Editing a nanobody against a STAS-like domain

The starting design was a 120-residue nanobody modelled against a largely helical surface of a STAS-like domain-containing protein from Bacillota.

Target sequence: MKVVKLIFDKSQTRLAGFPYGETTYREQVKPIYDKISDENEQVKLVFPNQIEKVASSFVQGFFSELINSIGYEKIEERFIIESSNEKLTARIQENIY

Starting nanobody: QVQLQESGGGLVQAGGSLRLSCAASGSTSSILRMGWYRQAPGKEREFVAGIIRRGIPFYADSVKGRFTISRDNDTVYLQMNSLKPEDTAVYYCAAKTLSRARGRNITTYWGQGTQVTVSS

Computed backbone of the complex, before any changes:
Amino acid sequence: MKVVKLIFDKSQTRLAGFPYGETTYREQVKPIYDKISDENEQVKLVFPNQIEKVASSFVQGFFSELINSIGYEKIEERFIIESSNEKLTARIQENIY
Amino acid sequence: QVQLQESGGGLVQAGGSLRLSCAASGSTSSILRMGWYRQAPGKEREFVAGIIRRGIPFYADSVKGRFTISRDNDTVYLQMNSLKPEDTAVYYCAAKTLSRARGRNITTYWGQGTQVTVSS
């Protein structure tokens, strides 16, 4: 399992915007994900504790390249989302769909 | 809890068509996506087609252009055209829901399956 601890400015408590999601994936996740040769190895995405809200636009942007390249099935198998609490984690997961 | 009832399977000649239906009942507001999987004898169950709650369909490469998934409320349909003997399988409806207890997990509810047999 690879762990990606997402980094945001400490003053940011809310993530929003489709392009911001795309950039976050491209800069912080893609370099690690693209180097994984084992198609069964999972990636844990960790949202730092100061993040209290994640808008649907951010989630859609963040996952857009993955949805187009590997699809919903593989995203569900390969990616684990972790955040400050279970309610936020559930909302991030819901916003993929 | 979600319950799924499939219908529409049967025997058809190659080149023919069938339409499968799957009615969901129970806690259907928790459903993130619905879809179809199939399993031929001696093979692993494989994804066929899905539709997310926002209404966007997605397909396995082997069925693109021949199968169409659609949804009307809590009922999902699979229109299967240009059927081939290779499409012979038990077709299972599936509903993917977010697990309340774990927050990060998908719970899958399955139908009992409907047989599709395509003769040459």
């Amino acid at each position: 399992m690879k762990v990606v601890k997402l980094i945001f400015d400490k003053s940011q408590t809310r993530l929003a915007g489709f392009p911001y999601g795309e950039t976050t994936y491209r800069e912080q996740v893609k370099p690690i994900y693209d180097k994984i040769s084992d198609e069964n190895e999972q990636v844990k995405l960790v949202f730092p504790n100061q993040i209290e809200k994640v808008a649907s636009s951010f989630v859609q942007g963040f996952f857009s390249e993955l949805i187009n390249s590997i699809g919903y099935e593989k995203i569900e198998e390969r990616f684990i989302i972790e955040s400050s609490n279970e309610k936020l984690t559930a909302r991030i997961q819901e916003n993929i769909y | 809890q979600v319950q799924l009832q499939e219908s529409g399977g049967g025997l058809v000649q190659a080149g023919g068509s069938l339409r499968l239906s799957c009615a969901a009942s129970g806690s259907t507001s928790s459903i993130l996506r619905m879809g179809w999987y199939r399993q031929a004898p001696g093979k692993e169950r494989e994804f066929v087609a899905g539709i997310i709650r926002r209404g966007i369909p997605f397909y396995a490469d082997s069925v693109k252009g021949r199968f169409t998934i659609s949804r009307d409320n809590d009922t999902v349909y699979l229109q299967m055209n240009s059927l081939k003997p290779e499409d012979t399988a038990v077709y299972y409806c599936a509903a993917k829901t977010l697990s309340r207890a774990r927050g990060r997990n998908i719970t899958t509810y399955w139908g009992q399956g409907t047989q599709v047999t395509v003769s040459s």

Numbering is sequential along each chain rather than by an antibody scheme. The nanobody's CDR1 and CDR2 loops gathered around target Tyr97, with binder Arg33 forming salt bridges to target Glu73 and Glu76. Its framework met target Glu73, while CDR3 lay along the target helix bearing Thr89, Ala90, Gln93 and Glu94. All structures and effects on binding were computed from a model's assessment of the interface, not measured. Each candidate was built from, and compared with, the best design so far, called the template.

The first candidate carried Arg104Ile/Asn105Arg in CDR3, where Arg104 had rested on target Thr89 and Asn105 had grazed target Gln93. The pair was predicted to boost binding and became the template. Ile104 covered target Glu86, Thr89 and Ala90, while Arg105 found no steady partner. A compact hydrophobic side chain may have suited this helix face.

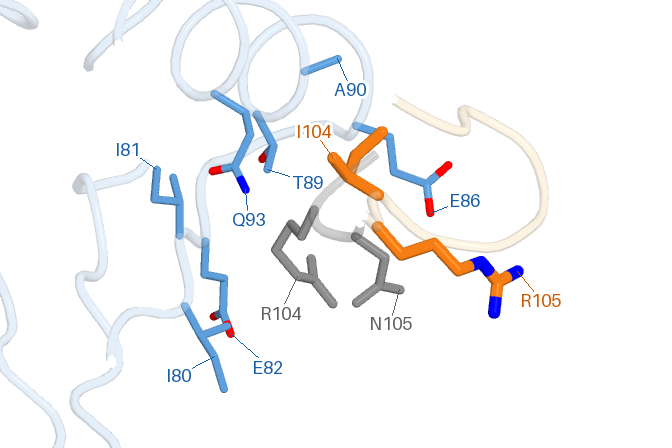
Arg104Ile/Asn105Arg near target Glu86, Thr89, Ala90 and Gln93, with old side chains gray, new ones orange and target residues blue. Dashes in these pictures mark polar contacts in a single prediction; the text goes by what most predictions agree on, which may be fewer bonds.

Leu32Ile/Ile52Thr/Ile106Trp altered all three loops. Leu32 had touched target Glu94 and Tyr97, Ile52 target Tyr72 and Tyr97, and Ile106 target Glu76. This candidate came out far behind in the prediction. Thr52 and Trp106 both hydrogen-bonded to target Tyr97, but binder Arg54 lost its backbone pairing with that residue and Ile32 missed target Glu94. The new bonds perhaps came at the expense of fit.

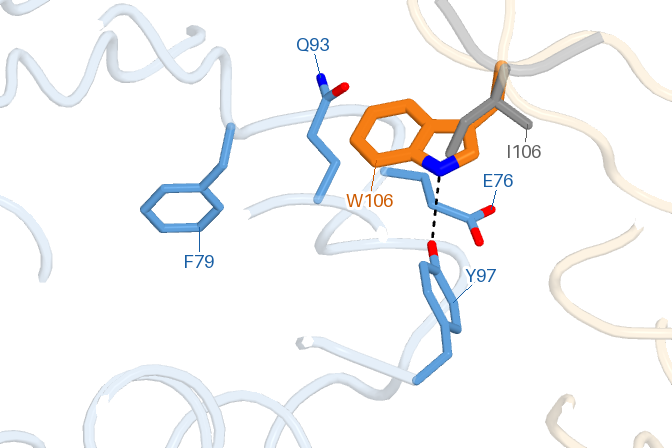
Ile106Trp beside target Glu76, Phe79, Gln93 and Tyr97.

Ile52Thr/Leu98Pro replaced the isoleucine on the two target tyrosines and a CDR3 leucine lying across target Ala90, Gln93 and Glu94. It was predicted to be strongly deleterious. The nanobody could not be placed reliably, leaving no contacts to interpret.

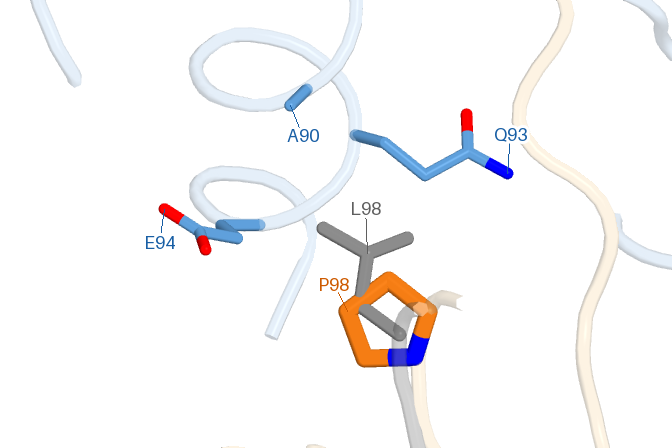
Leu98Pro overlaid on the template's pose, near target Ala90, Gln93 and Glu94.

Ile52Thr/Leu98Pro/Ile106Leu combined those edits with a change at the isoleucine touching target Glu76. Predicted binding diminished sharply. In a shifted pose, Leu106 still met target Glu76, but Thr52 lost target Tyr72 and Pro98 had no lasting contact, suggesting that both CDR2 and CDR3 had loosened.

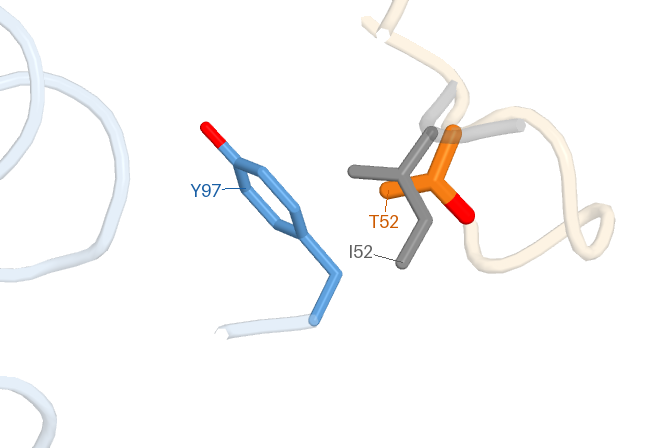
Ile52Thr beside target Tyr97, with the old binder overlaid on the new pose.

In Arg33Ile/Ile52Thr, both original residues had leaned on target Tyr97, and Arg33 had also paired with target Glu76. The candidate fell behind in the prediction. Both replacements touched target Tyr72 and Tyr97, and binder Lys96 took over the salt bridge. Framework Tyr37 lost target Glu73, however, which may have offset those gains.

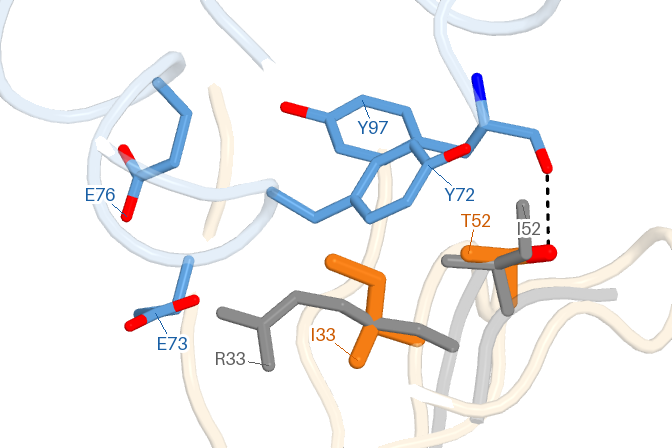
Arg33Ile/Ile52Thr among target Tyr72, Glu73, Glu76 and Tyr97.

Arg100Val/Ile104Val/Ile106Leu stayed within CDR3. Arg100 had touched target Ala90 and formed a salt bridge with target Glu94, Ile104 had covered the same helix, and Ile106 had met target Glu76. These edits were predicted to be beneficial and were carried forward. Val100 only brushed the helix, Val104 kept its predecessor's contacts, Leu106 added target Gln93, and binder Lys96 paired with target Glu76. The loop may have seated better, although no single edit could be credited.

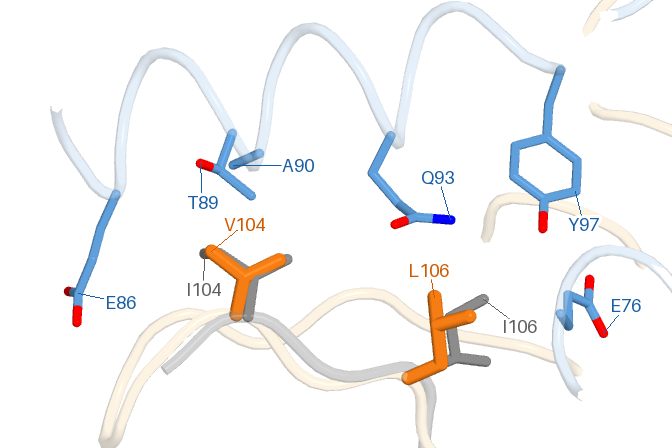
Ile104Val/Ile106Leu near target Glu76, Glu86, Thr89, Ala90 and Gln93.

On this template, Arg33Ile/Ile52Thr/Thr108Ser changed two neighbours of target Tyr97 and a threonine with no regular target partner. It was predicted to diminish binding greatly. Ile33 could not keep the salt bridge to target Glu76, and binder Leu106 lost target Gln93, both plausible costs. Ser108 remained unengaged.

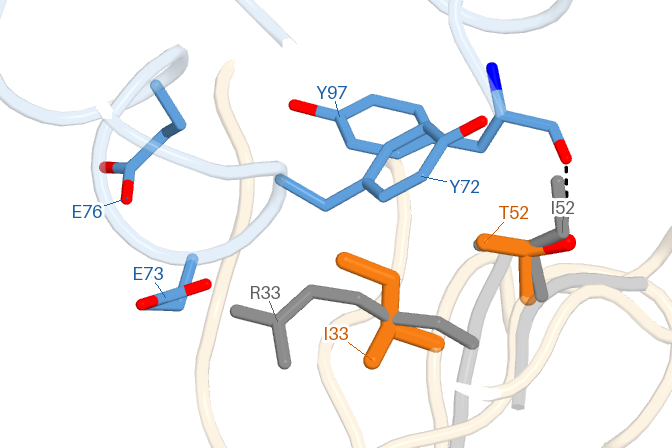
Arg33Ile/Ile52Thr beside target Tyr72, Glu73, Glu76 and Tyr97.

Arg33Ile/Ile52Thr then changed the same two neighbours of target Tyr97 while leaving binder Thr108 intact. It came out behind in the prediction, though by less. Ile33 now reached target Tyr72 as well. The comparison suggested that Thr108Ser had added a cost, perhaps through loop shape, since neither residue at that position held the target.

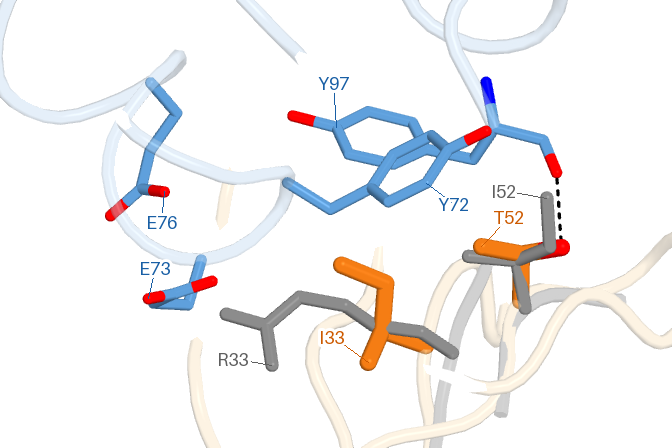
Arg33Ile/Ile52Thr with target Tyr72, Glu73, Glu76 and Tyr97.

Ile52Thr/Leu98Pro returned on the newer template, again replacing residues on the target's tyrosines and its Ala90 to Glu94 stretch. The predicted effect was strongly deleterious. Thr52 bonded to the backbone of target Tyr97, but Pro98 missed target Gln93 and binder Val104 left target Glu86 and Ala90. Polar gains apparently did not repay the reduced packing.

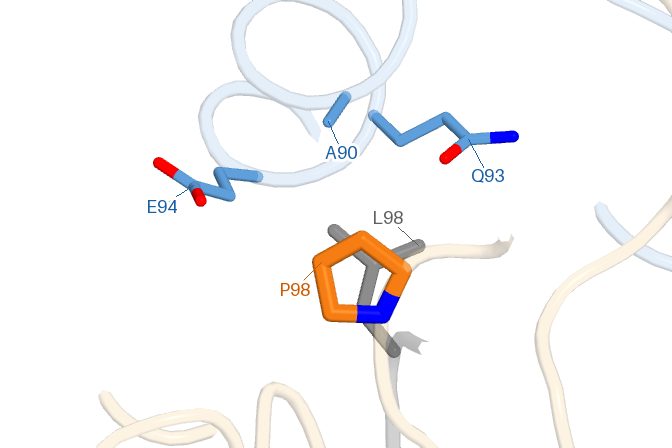
Leu98Pro against target Ala90, Gln93 and Glu94.

Leu32Glu/Ile52Thr/Leu98Ile replaced three hydrophobic residues that together had covered target Tyr72, Tyr97 and the helix around Glu94. The prediction put it far behind, with no dependable pose. A carboxylate near target Glu94 might have been repelled, but that edit was not isolated.

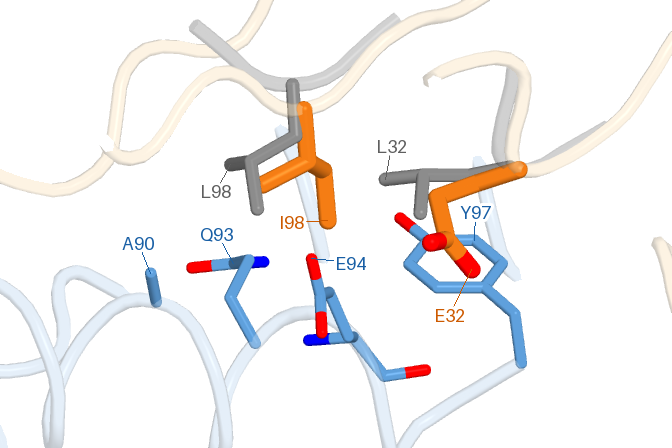
Leu32Glu/Leu98Ile overlaid on the template's pose, near target Ala90, Gln93, Glu94 and Tyr97.

Arg33Ile/Val104Leu exchanged the arginine paired with target Glu76 and the valine on target Glu86, Thr89 and Ala90. Binding was predicted to diminish. Ile33 touched only target Tyr97, while Leu104 gained a backbone hydrogen bond to target Gln93 but lost Ala90. Leucine may have fitted the helix less closely than valine.

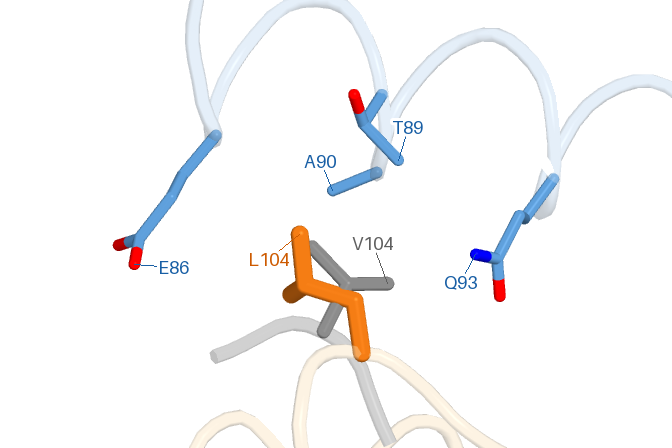
Val104Leu beside target Glu86, Thr89, Ala90 and Gln93.

Arg33Ile/Leu98Pro changed that same arginine and the leucine spanning target Ala90, Gln93 and Glu94. This candidate came out ahead in the prediction and became the template. The pose shifted, setting Ile33 against target Glu76 and Tyr97, and Pro98 against target Ala90 and Glu94. Binder Arg54 gained a hydrogen bond to target Tyr72, and framework Phe47 replaced Tyr37 on target Glu73. Both edits had appeared in losing combinations, so the benefit probably depended on their pairing and the new seating.

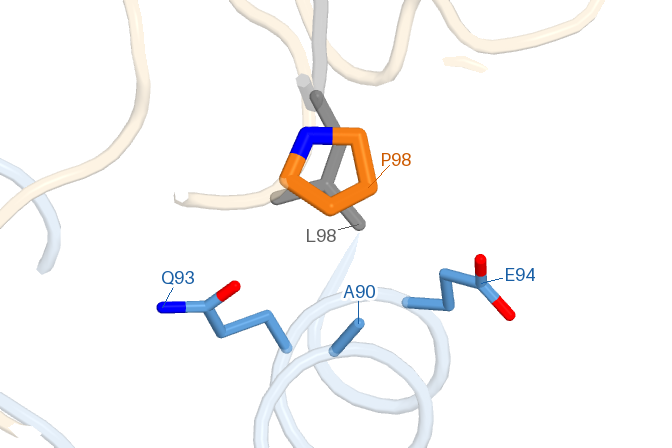
Leu98Pro near target Ala90, Gln93 and Glu94.

Next came Ile52Val/Arg54Ile/Pro98Gly. Ile52 had touched both target tyrosines, Arg54 had bonded to target Tyr72 and the backbone of target Ile96, and Pro98 had rested on the helix. The edits were predicted to be highly deleterious, and no trustworthy pose emerged. Lost hydrogen bonds or a floppier CDR3 could have contributed.

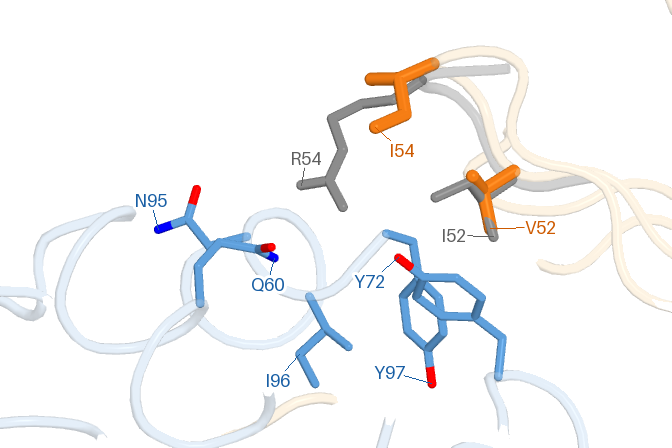
Ile52Val/Arg54Ile overlaid on the template's pose, near target Tyr72, Ile96 and Tyr97.

Arg105Gly/Leu106Tyr replaced an arginine that by now paired with target Glu76 and lay along target Glu77 and Ile80, and a leucine touching target Glu76, Gln93 and Tyr97. It finished far behind in the prediction. Gly105 bonded through its backbone to target Gln93, and Tyr106 added a hydrogen bond to target Tyr97. These likely could not replace the arginine's charge and packing.

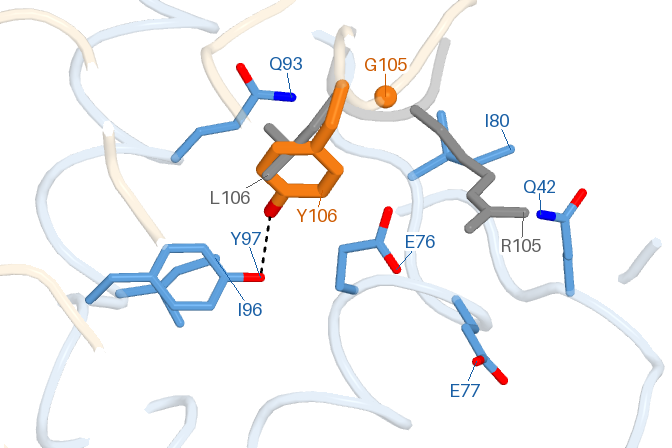
Arg105Gly/Leu106Tyr among target Glu76, Glu77, Ile80, Gln93 and Tyr97.

In Phe58Ile/Pro98Asp/Gly103Ala, Phe58 had covered target Tyr72 and Glu73, Pro98 had met target Ala90 and Glu94, and Gly103 had paired backbone to backbone with target Ile81. Binding was predicted to diminish severely, and the pose was uncertain. Charge repulsion, a lost aromatic ring and crowding at the target strand were all possible causes.

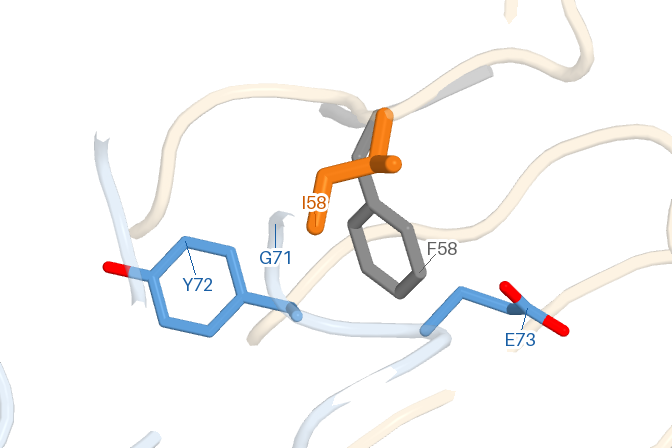
Phe58Ile overlaid on the template's pose, beside target Gly71, Tyr72 and Glu73.

Arg53Phe/Arg102Leu exchanged two arginines. Arg53 had bonded to the backbone of target Glu94, while Arg102 had lain along the target from Glu82 to Thr89, bonding to the Ser83 backbone. The pair was predicted to be strongly deleterious. Phe53 merely grazed target Tyr97 and Leu102 target Thr89, and binder Gly103 lost its strand pairing. The arginines' reach and hydrogen-bond donors were probably missed.

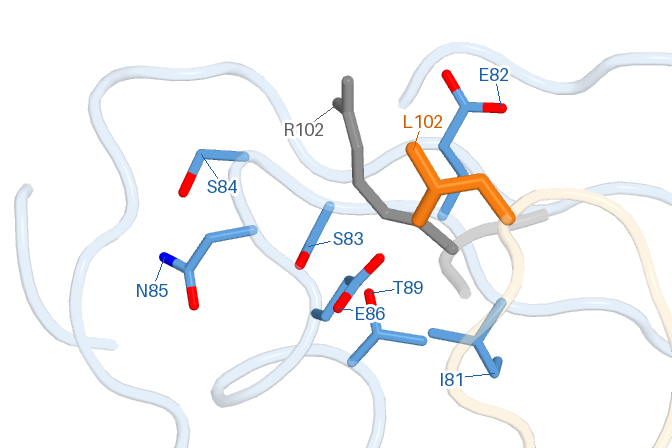
Arg102Leu beside target Ile81 through Glu86 and Thr89.

Arg53Phe/Lys96Pro/Arg102Lys changed those same arginines and the binder lysine paired with target Glu76. It too came out far behind in the prediction, without a reliable placement. Proline removed a positive charge and may have distorted the base of CDR3, but its share could not be separated.

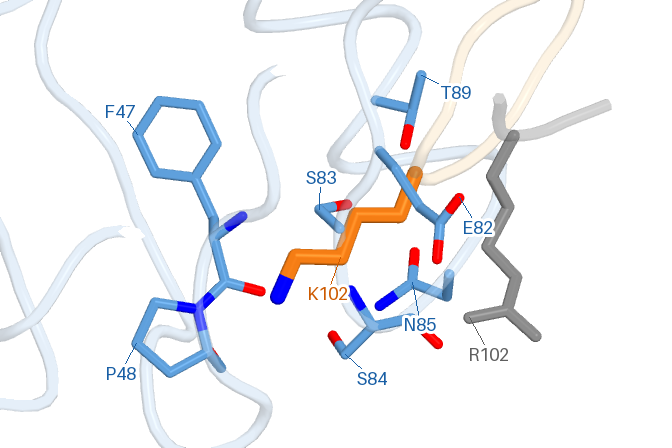
Arg102Lys overlaid on the template's pose, near target Glu82 through Asn85 and Thr89.

Ala101Val/Arg105Asn altered an alanine skimming target Glu86 and the arginine paired with target Glu76. The edits were predicted to diminish binding. Val101 made no persistent contact, and Asn105 bonded only to the backbone of target Glu76, probably a poor exchange for a salt bridge.

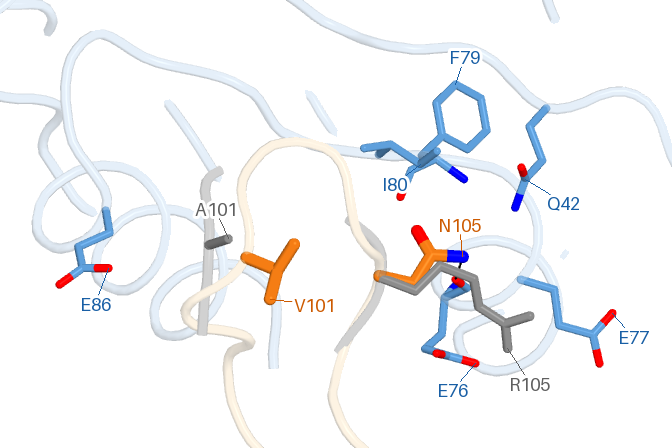
Ala101Val/Arg105Asn near target Glu76, Glu77, Ile80 and Glu86.

Arg53Ser/Arg105Asn replaced the arginines holding the target's Glu94 backbone and Glu76 side chain. This candidate came out behind in the prediction. Ser53 bonded to the backbone of target Tyr97, and Asn105 to the target's Gln42 and Glu76 backbone, while binder Ser99 lost target Gln93. Short neutral side chains seemed less suited to this acidic surface.

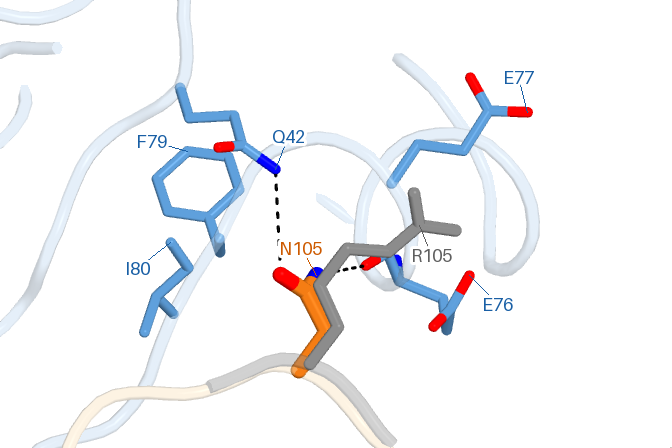
Arg105Asn beside target Gln42, Glu76, Glu77 and Ile80.

The best design overall was therefore the template produced by Arg33Ile/Leu98Pro. In total it carried Arg33Ile/Leu98Pro/Arg100Val/Arg104Val/Asn105Arg/Ile106Leu, and it came out far ahead of the start in the prediction, with a confidently modelled interface.

Final nanobody: QVQLQESGGGLVQAGGSLRLSCAASGSTSSILIMGWYRQAPGKEREFVAGIIRRGIPFYADSVKGRFTISRDNDTVYLQMNSLKPEDTAVYYCAAKTPSVARGVRLTTYWGQGTQVTVSS

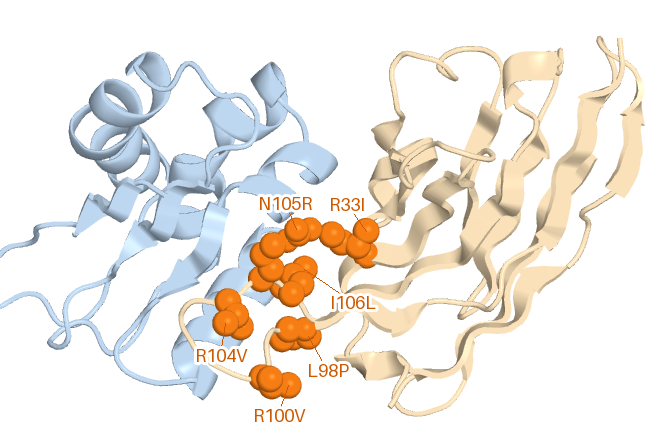
The final complex, with the target pale blue, the binder pale orange and side chains that differ from the start as orange spheres.

Against this target, the predictions favored hydrophobic packing around its Tyr72 and Tyr97, supplied by binder Leu32, Ile33, Ile52, Ile56, Phe58 and Leu106, with framework Phe47 on target Glu73. Around that patch they favored long, positive side chains: binder Lys96 and Arg105 paired with target Glu76, and binder Arg53, Arg54 and Arg102 hydrogen-bonded to the target's backbone. Small residues suited the places where CDR3 ran close, with Pro98 and Ser99 against the target helix and Gly103 against the strand at target Ile81.

The predictions disfavored every candidate with threonine at binder position 52, despite the hydrogen bond it often added, as well as those that put acidic residues near target Glu94 or replaced the positive residues just named. Those edits always came with others, so their individual costs remained uncertain. Context mattered for the gains too, since binder Ile33 and Pro98 were favored only when they came together.